Designing a minibinder for a PadR domain from Reinekea

The target is the transcription regulator PadR N-terminal domain-containing protein from Reinekea.

Target sequence: MNRCDLIILGQLFSNDQHGYEIKSFVEERELNRWANISVSSIYHRLGWLADHGYIKNKAPSAGKPQRNEYRLTSKGKERLYEQVQQFISGFNDDPRTLGLSFLHVLPTDLAISQLKSHIELLEEDIRHLKRIIRRNKPTATLSPLSPLLNNMSLDHLKVELKYMKAVLDVLSDPDSAAQLTSFFSINE

Starting minibinder sequence: DYSEEEIRSILEFLISNSQSSRYMHIYFEIMAVLSSGRLESLSPEQRRLFRAYVEFAVHLAERLRR

Co-folded model of the target and the binder:
């Protein structure tokens, strides 16, 4: 299941409730300011969703979905409901532990450098989330779920930071680093 | 300071290009406030929270653009 599709369907659901369009994503001036981005993945998924009957193109343009208006079909709404339930009930794929399982294939210096860079990014995000959480009082929340989702995000980052630091410690100890390399090398 | 139009562009960039779902709820809450057209109706405390959300979104967009 494509995360982009859930986002598109969810935004069109909100658009139906509030009367605006998803194609407002792209204004030429705004795109140039923030974009060295490709928005082609959004346009590709809009086309795919329309071709499969999940959304309808209300005002077709000259083959460019970015100028089209879209609405959610009944099939699209049912898909959205199913997708939301599946995301809530699904288990996360966490490619980080998979990557760490192959950490031994990197030169040790490169592995250490990558871990330090990631730790720095985690610490930056934790600082930002802590500022958000300090402002997320019961009387000043935006969504009723905001404090819970923000705290959950912070707790995830703290767990990641804890173990990235622990892995960095393993690689920084010469005996442990040598043991890691020899375990996977299997000199026969 | 960012205009509403600029904030929408930042969020669209993040939604389209982020590899992680980790902060999507922050982007969607910003979008919901802007879609209501009621930034001015936020209390002072809600406005401080909203500003912190936008500051984080801008930070993430700058990181991703690099």
């Amino acid at each position: 299941m494509n995360r982009c599709d859930l986002i598109i369907l969810g935004q069109l659901f909100s658009n139906d409730q509030h009367g605006y369009e998803i194609k407002s994503f792209v204004e030429e001036r705004e795109l140039n300011r923030w974009a060295n981005i490709s928005v082609s993945s959004i346009y590709h998924r809009l086309g795919w969703l329309a071709d499969h009957g999940y959304i309808k193109n209300k005002a077709p343009s000259a083959g460019k979905p970015q100028r089209n208006e879209y609405r959610l079909t009944s099939k699209g709404k049912e898909r959205l409901y199913e997708q939301v339930q599946q995301f809530i009930s699904g288990f996360n794929d966490d490619p980080r532990t998979l990557g760490l399982s192959f950490l031994h294939v990197l030169p040790t210096d490169l592995a250490i450098s990558q871990l330090k860079s990631h730790i720095e990014l985690l610490e930056e995000d934790i600082r930002h989330l802590k500022r958000i959480i300090r402002r997320n009082k019961p009387t000043a929340t935006l969504s009723p779920l905001s404090p819970l989702l923000n705290n959950m995000s912070l707790d995830h980052l703290k767990v990641e930071l804890k173990y990235m630091k622990a892995v960095l410690d393993v690689l920084s100890d010469p005996d442990s680093a040598a043991q890691l390399t020899s375990f996977f090398s299997i000199n026969e | 300071d960012y205009s509403e139009e600029e904030i929408r562009s930042i969020l669209e960039f993040l939604i389209s290009n982020s590899q992680s779902s980790r902060y999507m709820h922050i982007y969607f809450e910003i979008m919901a406030v802007l879609s209501s057209g009621r930034l001015e109706s936020l209390s002072p405390e809600q406005r401080r929270l909203f500003r912190a959300y936008v500051e984080f979104a801008v930070h993430l967009a700058e990181r991703l653009r690099r």

All structures and binding effects described here are computed predictions, and none has been measured.

What does Asn17Val do in the binder's first helix? It is predicted to be deleterious, so the starting design remains the baseline. Asparagine rests against target Ile37, whereas valine only grazes target Ser38. Binder Ser20 and Ser21 also lose their hydrogen bonds to target Arg3, suggesting that the branched, nonpolar side chain unsettles the neighboring loop.

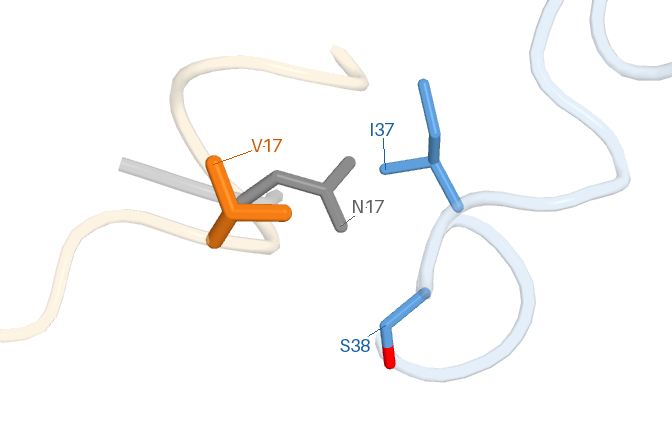
Asn17Val beside target Ile37 and Ser38, with the old side chain gray, the new one orange and target residues blue. In every panel, a dashed line is a polar contact in that particular model; the discussion ignores those that don't recur across predictions.

How does Glu5Asp, which shortens a side chain in the same helix, fare? The modelled interface improves, and this becomes the baseline. Glutamate sits near the like charges of target Glu27 and Glu30. Aspartate stays close only to Glu30, hydrogen-bonds to its backbone and leans on target Arg29, which now forms a salt bridge with binder Glu12. Reduced repulsion plausibly contributes.

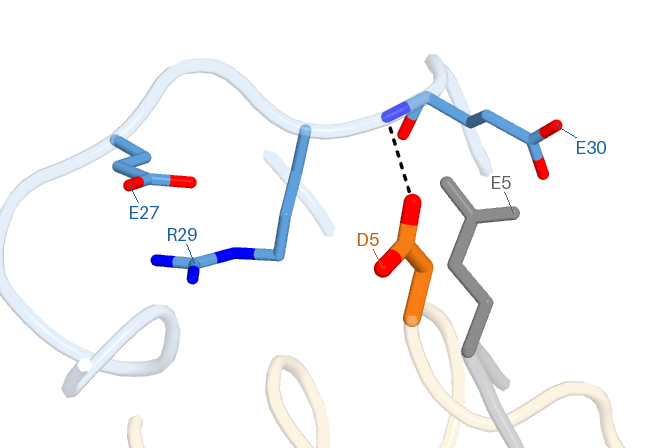
Glu5Asp with target Glu27, Arg29 and Glu30.

What follows from Met24Gly/His25Phe/Val33Tyr/Tyr53Asn, spread over the second and third helices? The set is predicted to be strongly deleterious and is dropped. No reliable binding arrangement emerges, so only the old contacts are known. Met24 lies against target Arg3, Val33 against target Leu142, and both His25 and Tyr53 hydrogen-bond to target Asn150. Phenylalanine cannot make the histidine's bond and glycine tends to weaken helices, but no single mutation can be blamed.

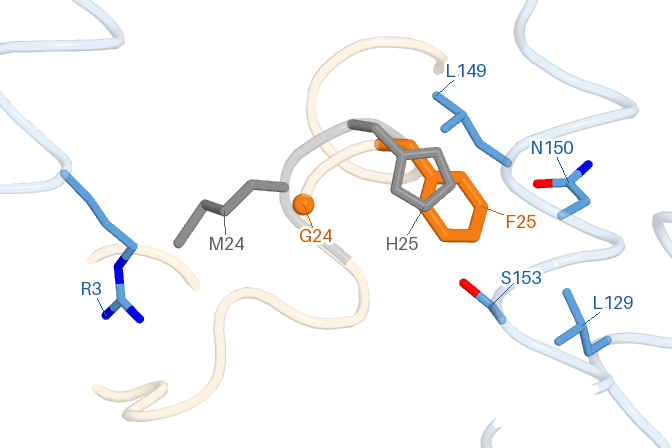
His25Phe and Met24Gly with target Arg3, Leu129, Leu149, Asn150 and Ser153.

Where does Ile10Ala/Met31Leu/Arg48Ala/Leu49Tyr, involving all three helices, lead? It is predicted to be beneficial, and all four mutations enter the baseline. Tyr49 keeps the leucine's contacts with target Ile132, Arg135, Thr141 and Leu142, extends to Ala140 and Ser146, and hydrogen-bonds to Asn136 and Asn150. A ring tipped with a hydroxyl seems suited to this partly greasy, partly polar patch.

Ala48 settles against target Arg135, removing a positive charge from its vicinity. Ala10 still touches target Trp34, while Leu31 gives up the methionine's contact with target Phe25. The gain belongs to the group.

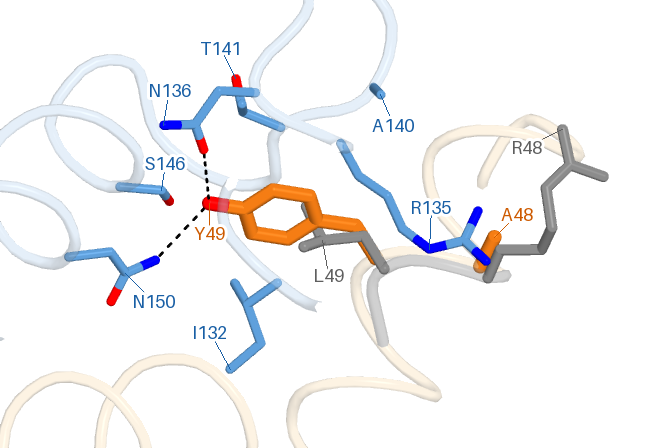
Leu49Tyr and Arg48Ala with target residues including Ile132, Arg135, Asn136 and Asn150.

What about Ser16Val/Gln19Arg/Glu40Arg/Tyr53Leu, two mutations in helices and two in loops? The modelled interface improves, making this the baseline. Serine hardly engages the target, but Val16 nestles against its Ser38, Ser41 and Ile42, perhaps filling a shallow hollow. Leu53 keeps the contact with target Ile132 and gives up the hydrogen bond to Asn150. Arg19 loses the glutamine's backbone hydrogen bond to target Arg3, and position 40 has no lasting contact either way. The valine is a plausible contributor, though it is not tested alone.

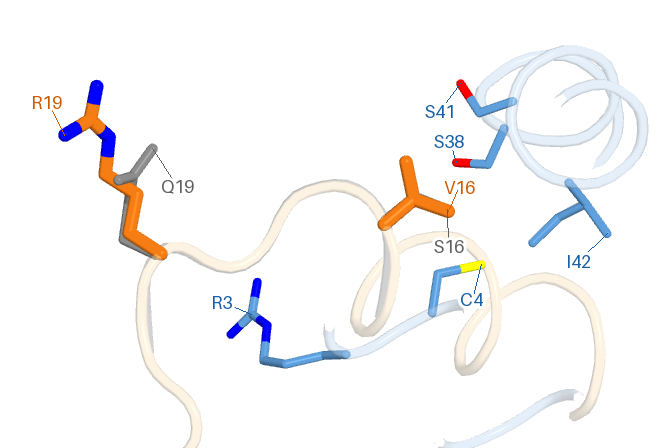
Ser16Val and Gln19Arg with target Arg3, Cys4, Ser38, Ser41 and Ile42.

Does Arg8Gln, in the first helix, matter? It is predicted to be neutral, and the baseline keeps Arg8. Arginine only brushes target Ser24 and Arg29, while glutamine lies more closely against Arg29. Elsewhere, binder Ser35 loses its hydrogen bond to target Gln11. Position 8 appears to accept either side chain.

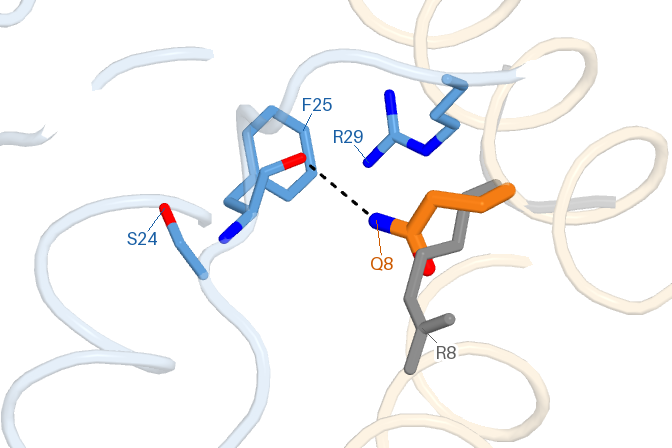
Arg8Gln near target Ser24, Phe25 and Arg29.

What happens with Glu29Thr in the second helix? The modelled interface deteriorates, and Glu29 stays. Glutamate hydrogen-bonds to target Ser146 and to the backbone of target Leu142. Threonine still touches Leu142 but makes neither bond, probably because it is too short. The more distant salt bridge between binder Glu12 and target Arg29 also disappears.

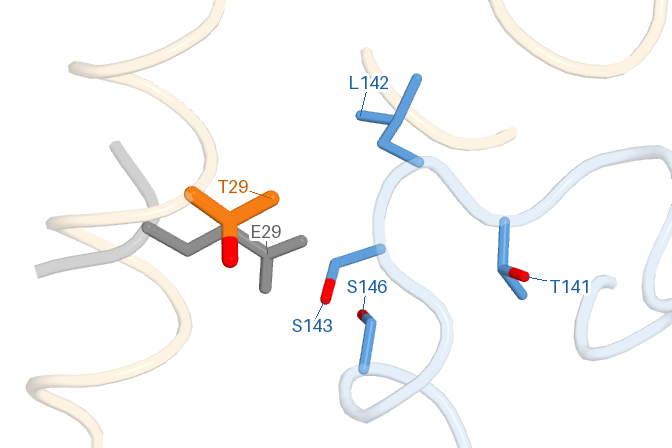
Glu29Thr with target Thr141, Leu142, Ser143 and Ser146.

How does the binder respond to Val16Glu/Ser21Asp/Ala48Arg/Leu53Tyr? The prediction is strongly deleterious, and the baseline stands. Glu16 keeps only target Ile42 of the valine's partners, and a charge may be poorly accommodated in that snug spot. Asp21 and Arg48 make only glancing contacts. The whole binder shifts, and its Ser9 and Ala10 leave target Trp34. Tyr53 regains its hydrogen bond to target Asn150, a reminder that an added bond need not mean a better design.

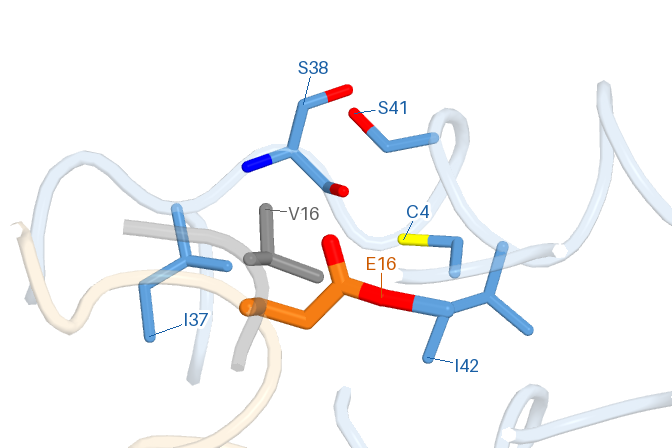
Val16Glu with target Cys4, Ile37, Ser38, Ser41 and Ile42.

Does adding a hydroxyl through Phe13Tyr change anything? The predicted effect is neutral, so Phe13 is retained. Both rings lie against target Trp34 and Ile37, and the hydroxyl gains no bond with the target. The shared aromatic surface is presumably what this nonpolar patch uses.

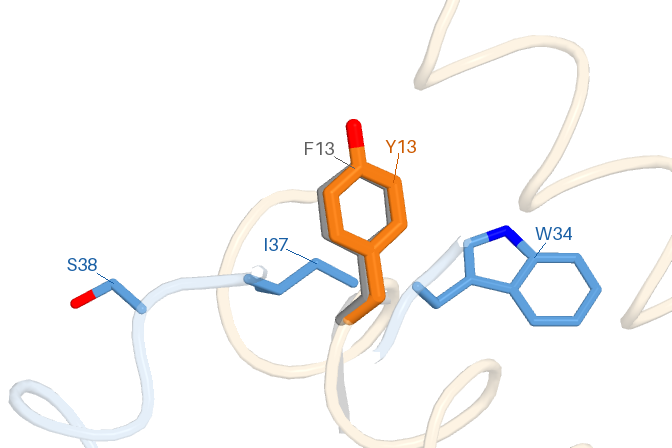
Phe13Tyr with target Trp34, Ile37 and Ser38.

What comes of Asp5Leu/Val16Leu/Phe28Ile/His59Ser? This combination is predicted to be deleterious and is set aside. Leu5 leaves target Arg29 and Glu30 for target Leu31, and Leu16 trades target Ile42 for Cys4. Ile28 only skims target Ile7, which the phenylalanine contacts firmly. Ser59 loses the histidine's hydrogen bond to target Glu124 and most of its contact with His128. The smaller side chains at 28 and 59 probably leave gaps, although the effects cannot be separated.

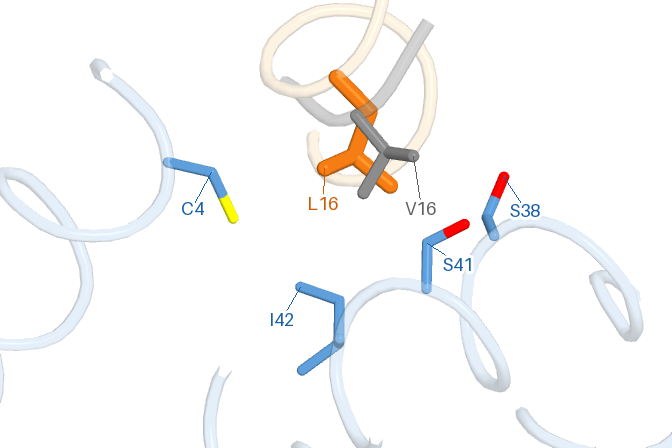
Val16Leu with target Cys4, Ser38, Ser41 and Ile42.

How does Ser20Phe/Leu31Phe/Phe56Leu/Arg65Val compare with the baseline? The modelled interface deteriorates, so none is kept. Phe56 spans target Asp125, His128, Leu129 and Ile132, whereas leucine reaches only His128 and Ile132, suggesting that this stretch of target helix suits a broad ring. Phe20 touches target Arg3 without the serine's backbone hydrogen bond, and Val65 loses the contact with target Arg33. Phe31 picks up target Phe25, but the set still falls short.

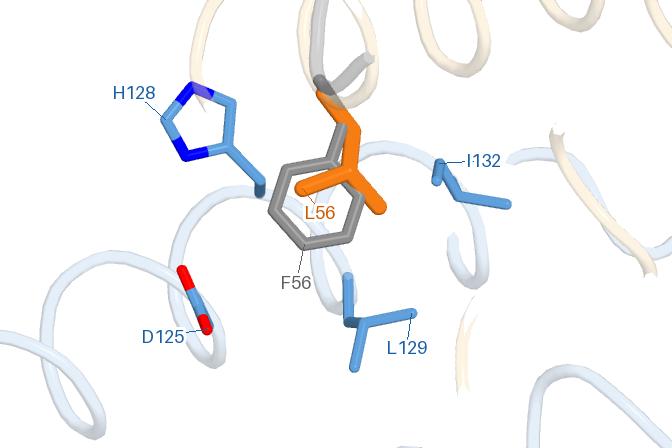
Phe56Leu with target Asp125, His128, Leu129 and Ile132.

What is the effect of Glu6Asp/Asn17His/Glu29Gly/Arg63Lys? It is predicted to be strongly deleterious, leaving the baseline unchanged. Arg63 lies against target Leu121 and forms salt bridges with Glu124 and Asp125. Lysine keeps only Asp125, perhaps because its smaller charged tip cannot span both acids. Gly29 loses the glutamate's hydrogen bonds, echoing Glu29Thr. His17 touches target Ile37 but lacks the bond that Asn17 makes to target Ser38 in this baseline, and Asp6 draws back from target Asn32.

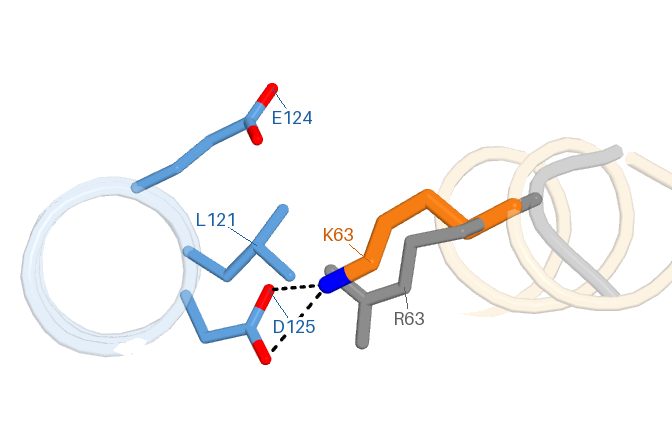
Arg63Lys with target Leu121, Glu124 and Asp125.

What does a longer side chain, Ala32Met, bring to the second helix? The result is predicted to be neutral, and Ala32 remains. Alanine grazes target Gln11, and methionine adds only a faint touch on target Ser14. The extra bulk apparently finds no pocket to fill.

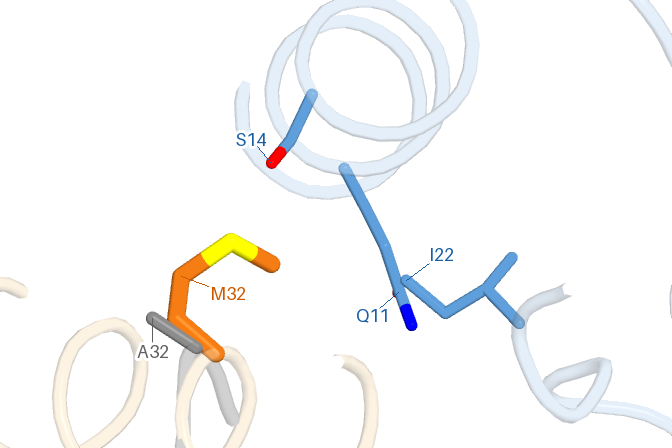
Ala32Met near target Gln11, Ser14 and Ile22.

How does Arg19Gln/His25Thr/Gln46Tyr/Val58Phe turn out? The modelled interface deteriorates sharply, and the set is discarded. Thr25 still meets target Leu149 but lacks the histidine's hydrogen bond to Asn150, probably for want of reach. Tyr46 keeps target Leu142 while losing Ala140, and Phe58 loses the valine's contact with target Trp34. Position 19 remains marginal. Larger side chains, as at 46 and 58, do not necessarily make more contact.

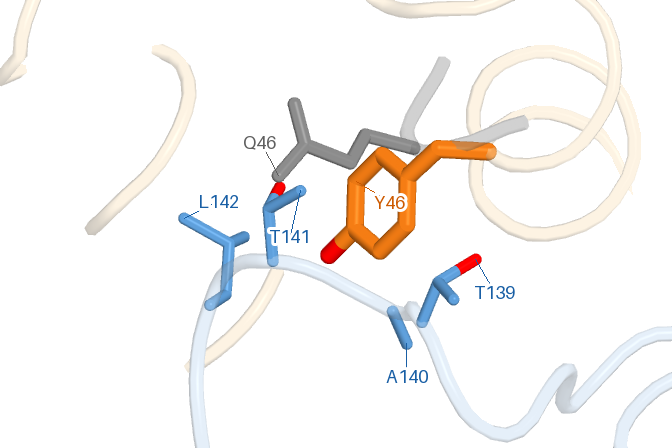
Gln46Tyr with target Thr139, Ala140, Thr141 and Leu142.

What results from Ser18Asp/Ser36Ile/Val58Glu/Leu60Asn? The group is predicted to be strongly deleterious and is not adopted. Asp18 preserves the backbone hydrogen bond to target Arg3, while Ile36 and Asn60 lose contacts that were only faint. Glu58 leaves target Trp34, as do binder Ser9 and Ala10. These contacts explain the size of the drop only partly. Replacing nonpolar residues at 58 and 60 might also weaken the binder's own fold.

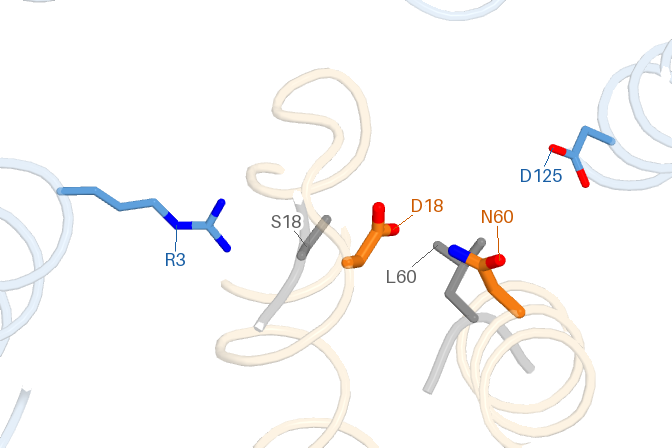
Ser18Asp and Leu60Asn with target Arg3 and Asp125.

What does Tyr23Trp/His25Ser/Leu31Thr/Tyr49Ser do? Its predicted effect is strongly deleterious, and the baseline holds. The binder cannot be placed on the target with any certainty. In the baseline, Tyr23 hydrogen-bonds to target Asp125 and rests against Leu157, His25 and Tyr49 both hydrogen-bond to target Asn150, and Leu31 contributes little contact. Serines are probably too short to replace either ring, and tryptophan lacks the tyrosine's hydroxyl, so several anchors may go at once.

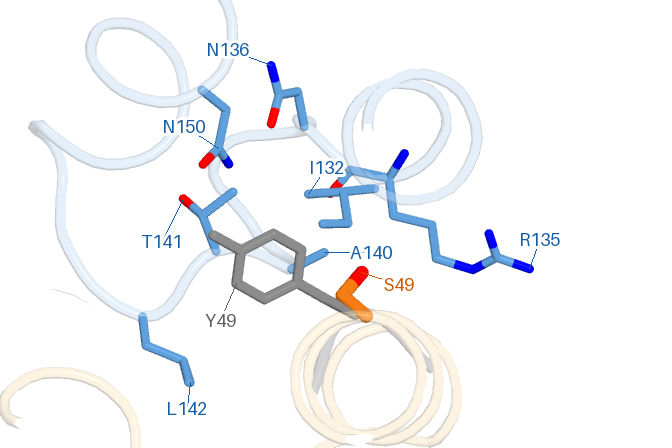
Tyr49Ser, laid onto the earlier design's pose, with target residues including Ile132, Arg135, Leu142 and Asn150.

How does Asp5Glu/Ala10Ile/Ala48Glu/Tyr49Leu fare, with starting residues restored at 5, 10 and 49? The modelled interface deteriorates, and the mutations are not kept. Leu49 retains only target Arg135 and Leu142 from the tyrosine's broad footprint and cannot hydrogen-bond to Asn150. Glu5 loses the contact with target Arg29 while staying near the like charge of Glu30. Ile10 still meets target Trp34, and Glu48 forms no salt bridge with target Arg135. This agrees with the earlier gains involving Asp5 and Tyr49.

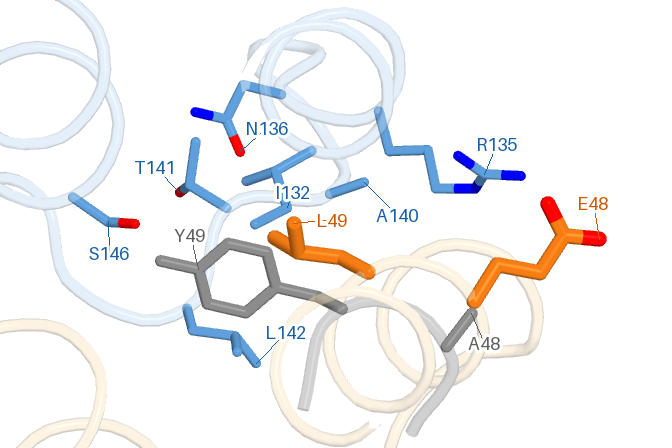
Tyr49Leu and Ala48Glu with target residues including Ile132, Arg135, Asn136 and Leu142.

The best design is therefore the baseline from the fifth round, carrying Glu5Asp/Ile10Ala/Ser16Val/Gln19Arg/Met31Leu/Glu40Arg/Arg48Ala/Leu49Tyr/Tyr53Leu. It is predicted to be far better than the start, with a confidently modelled interface.

Final minibinder sequence: DYSEDEIRSALEFLIVNSRSSRYMHIYFEILAVLSSGRLRSLSPEQRAYFRALVEFAVHLAERLRR

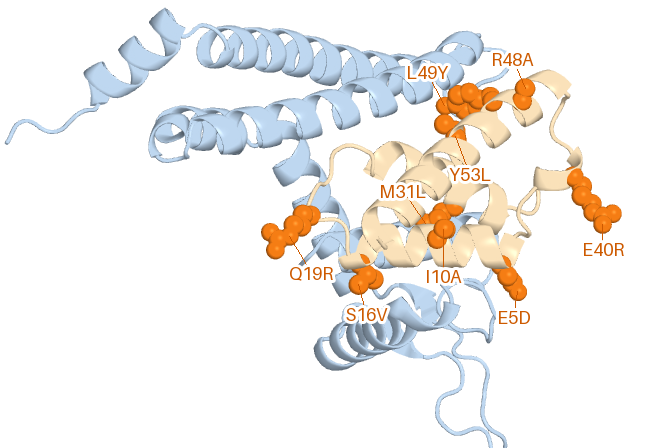
The final complex, with the target pale blue, the binder pale orange and side chains that differ from the start as orange spheres.

What does this target want from a binder? Along the binder's first helix, the predictions favor aspartate over glutamate at 5 near target Glu30, an aromatic ring at 13 against target Trp34 and Ile37, compact valine at 16 against target Ile42, and asparagine at 17 beside target Ser38. The following loop offers backbone hydrogen bonds to target Arg3 and presents Tyr23 to target Asp125.

In the second helix, they favor histidine at 25 for target Asn150, phenylalanine at 28 against target Ile7, and a long hydrogen-bonding glutamate at 29 for target Leu142 and Ser146. In the third, they favor tyrosine at 49 and phenylalanine at 56 around target Ile132, with His59 and Arg63 facing the target's acidic Glu124 and Asp125.

The predictions argue against shrinking these rings and long polar side chains, putting a charge at 16, or making 58 and 60 polar, while the substitutions tried at 8 and 32 make little difference. The preferences at 5, 17 and 29 are best supported because they come from single mutations. Most others are inferred from contacts and from mutations made together.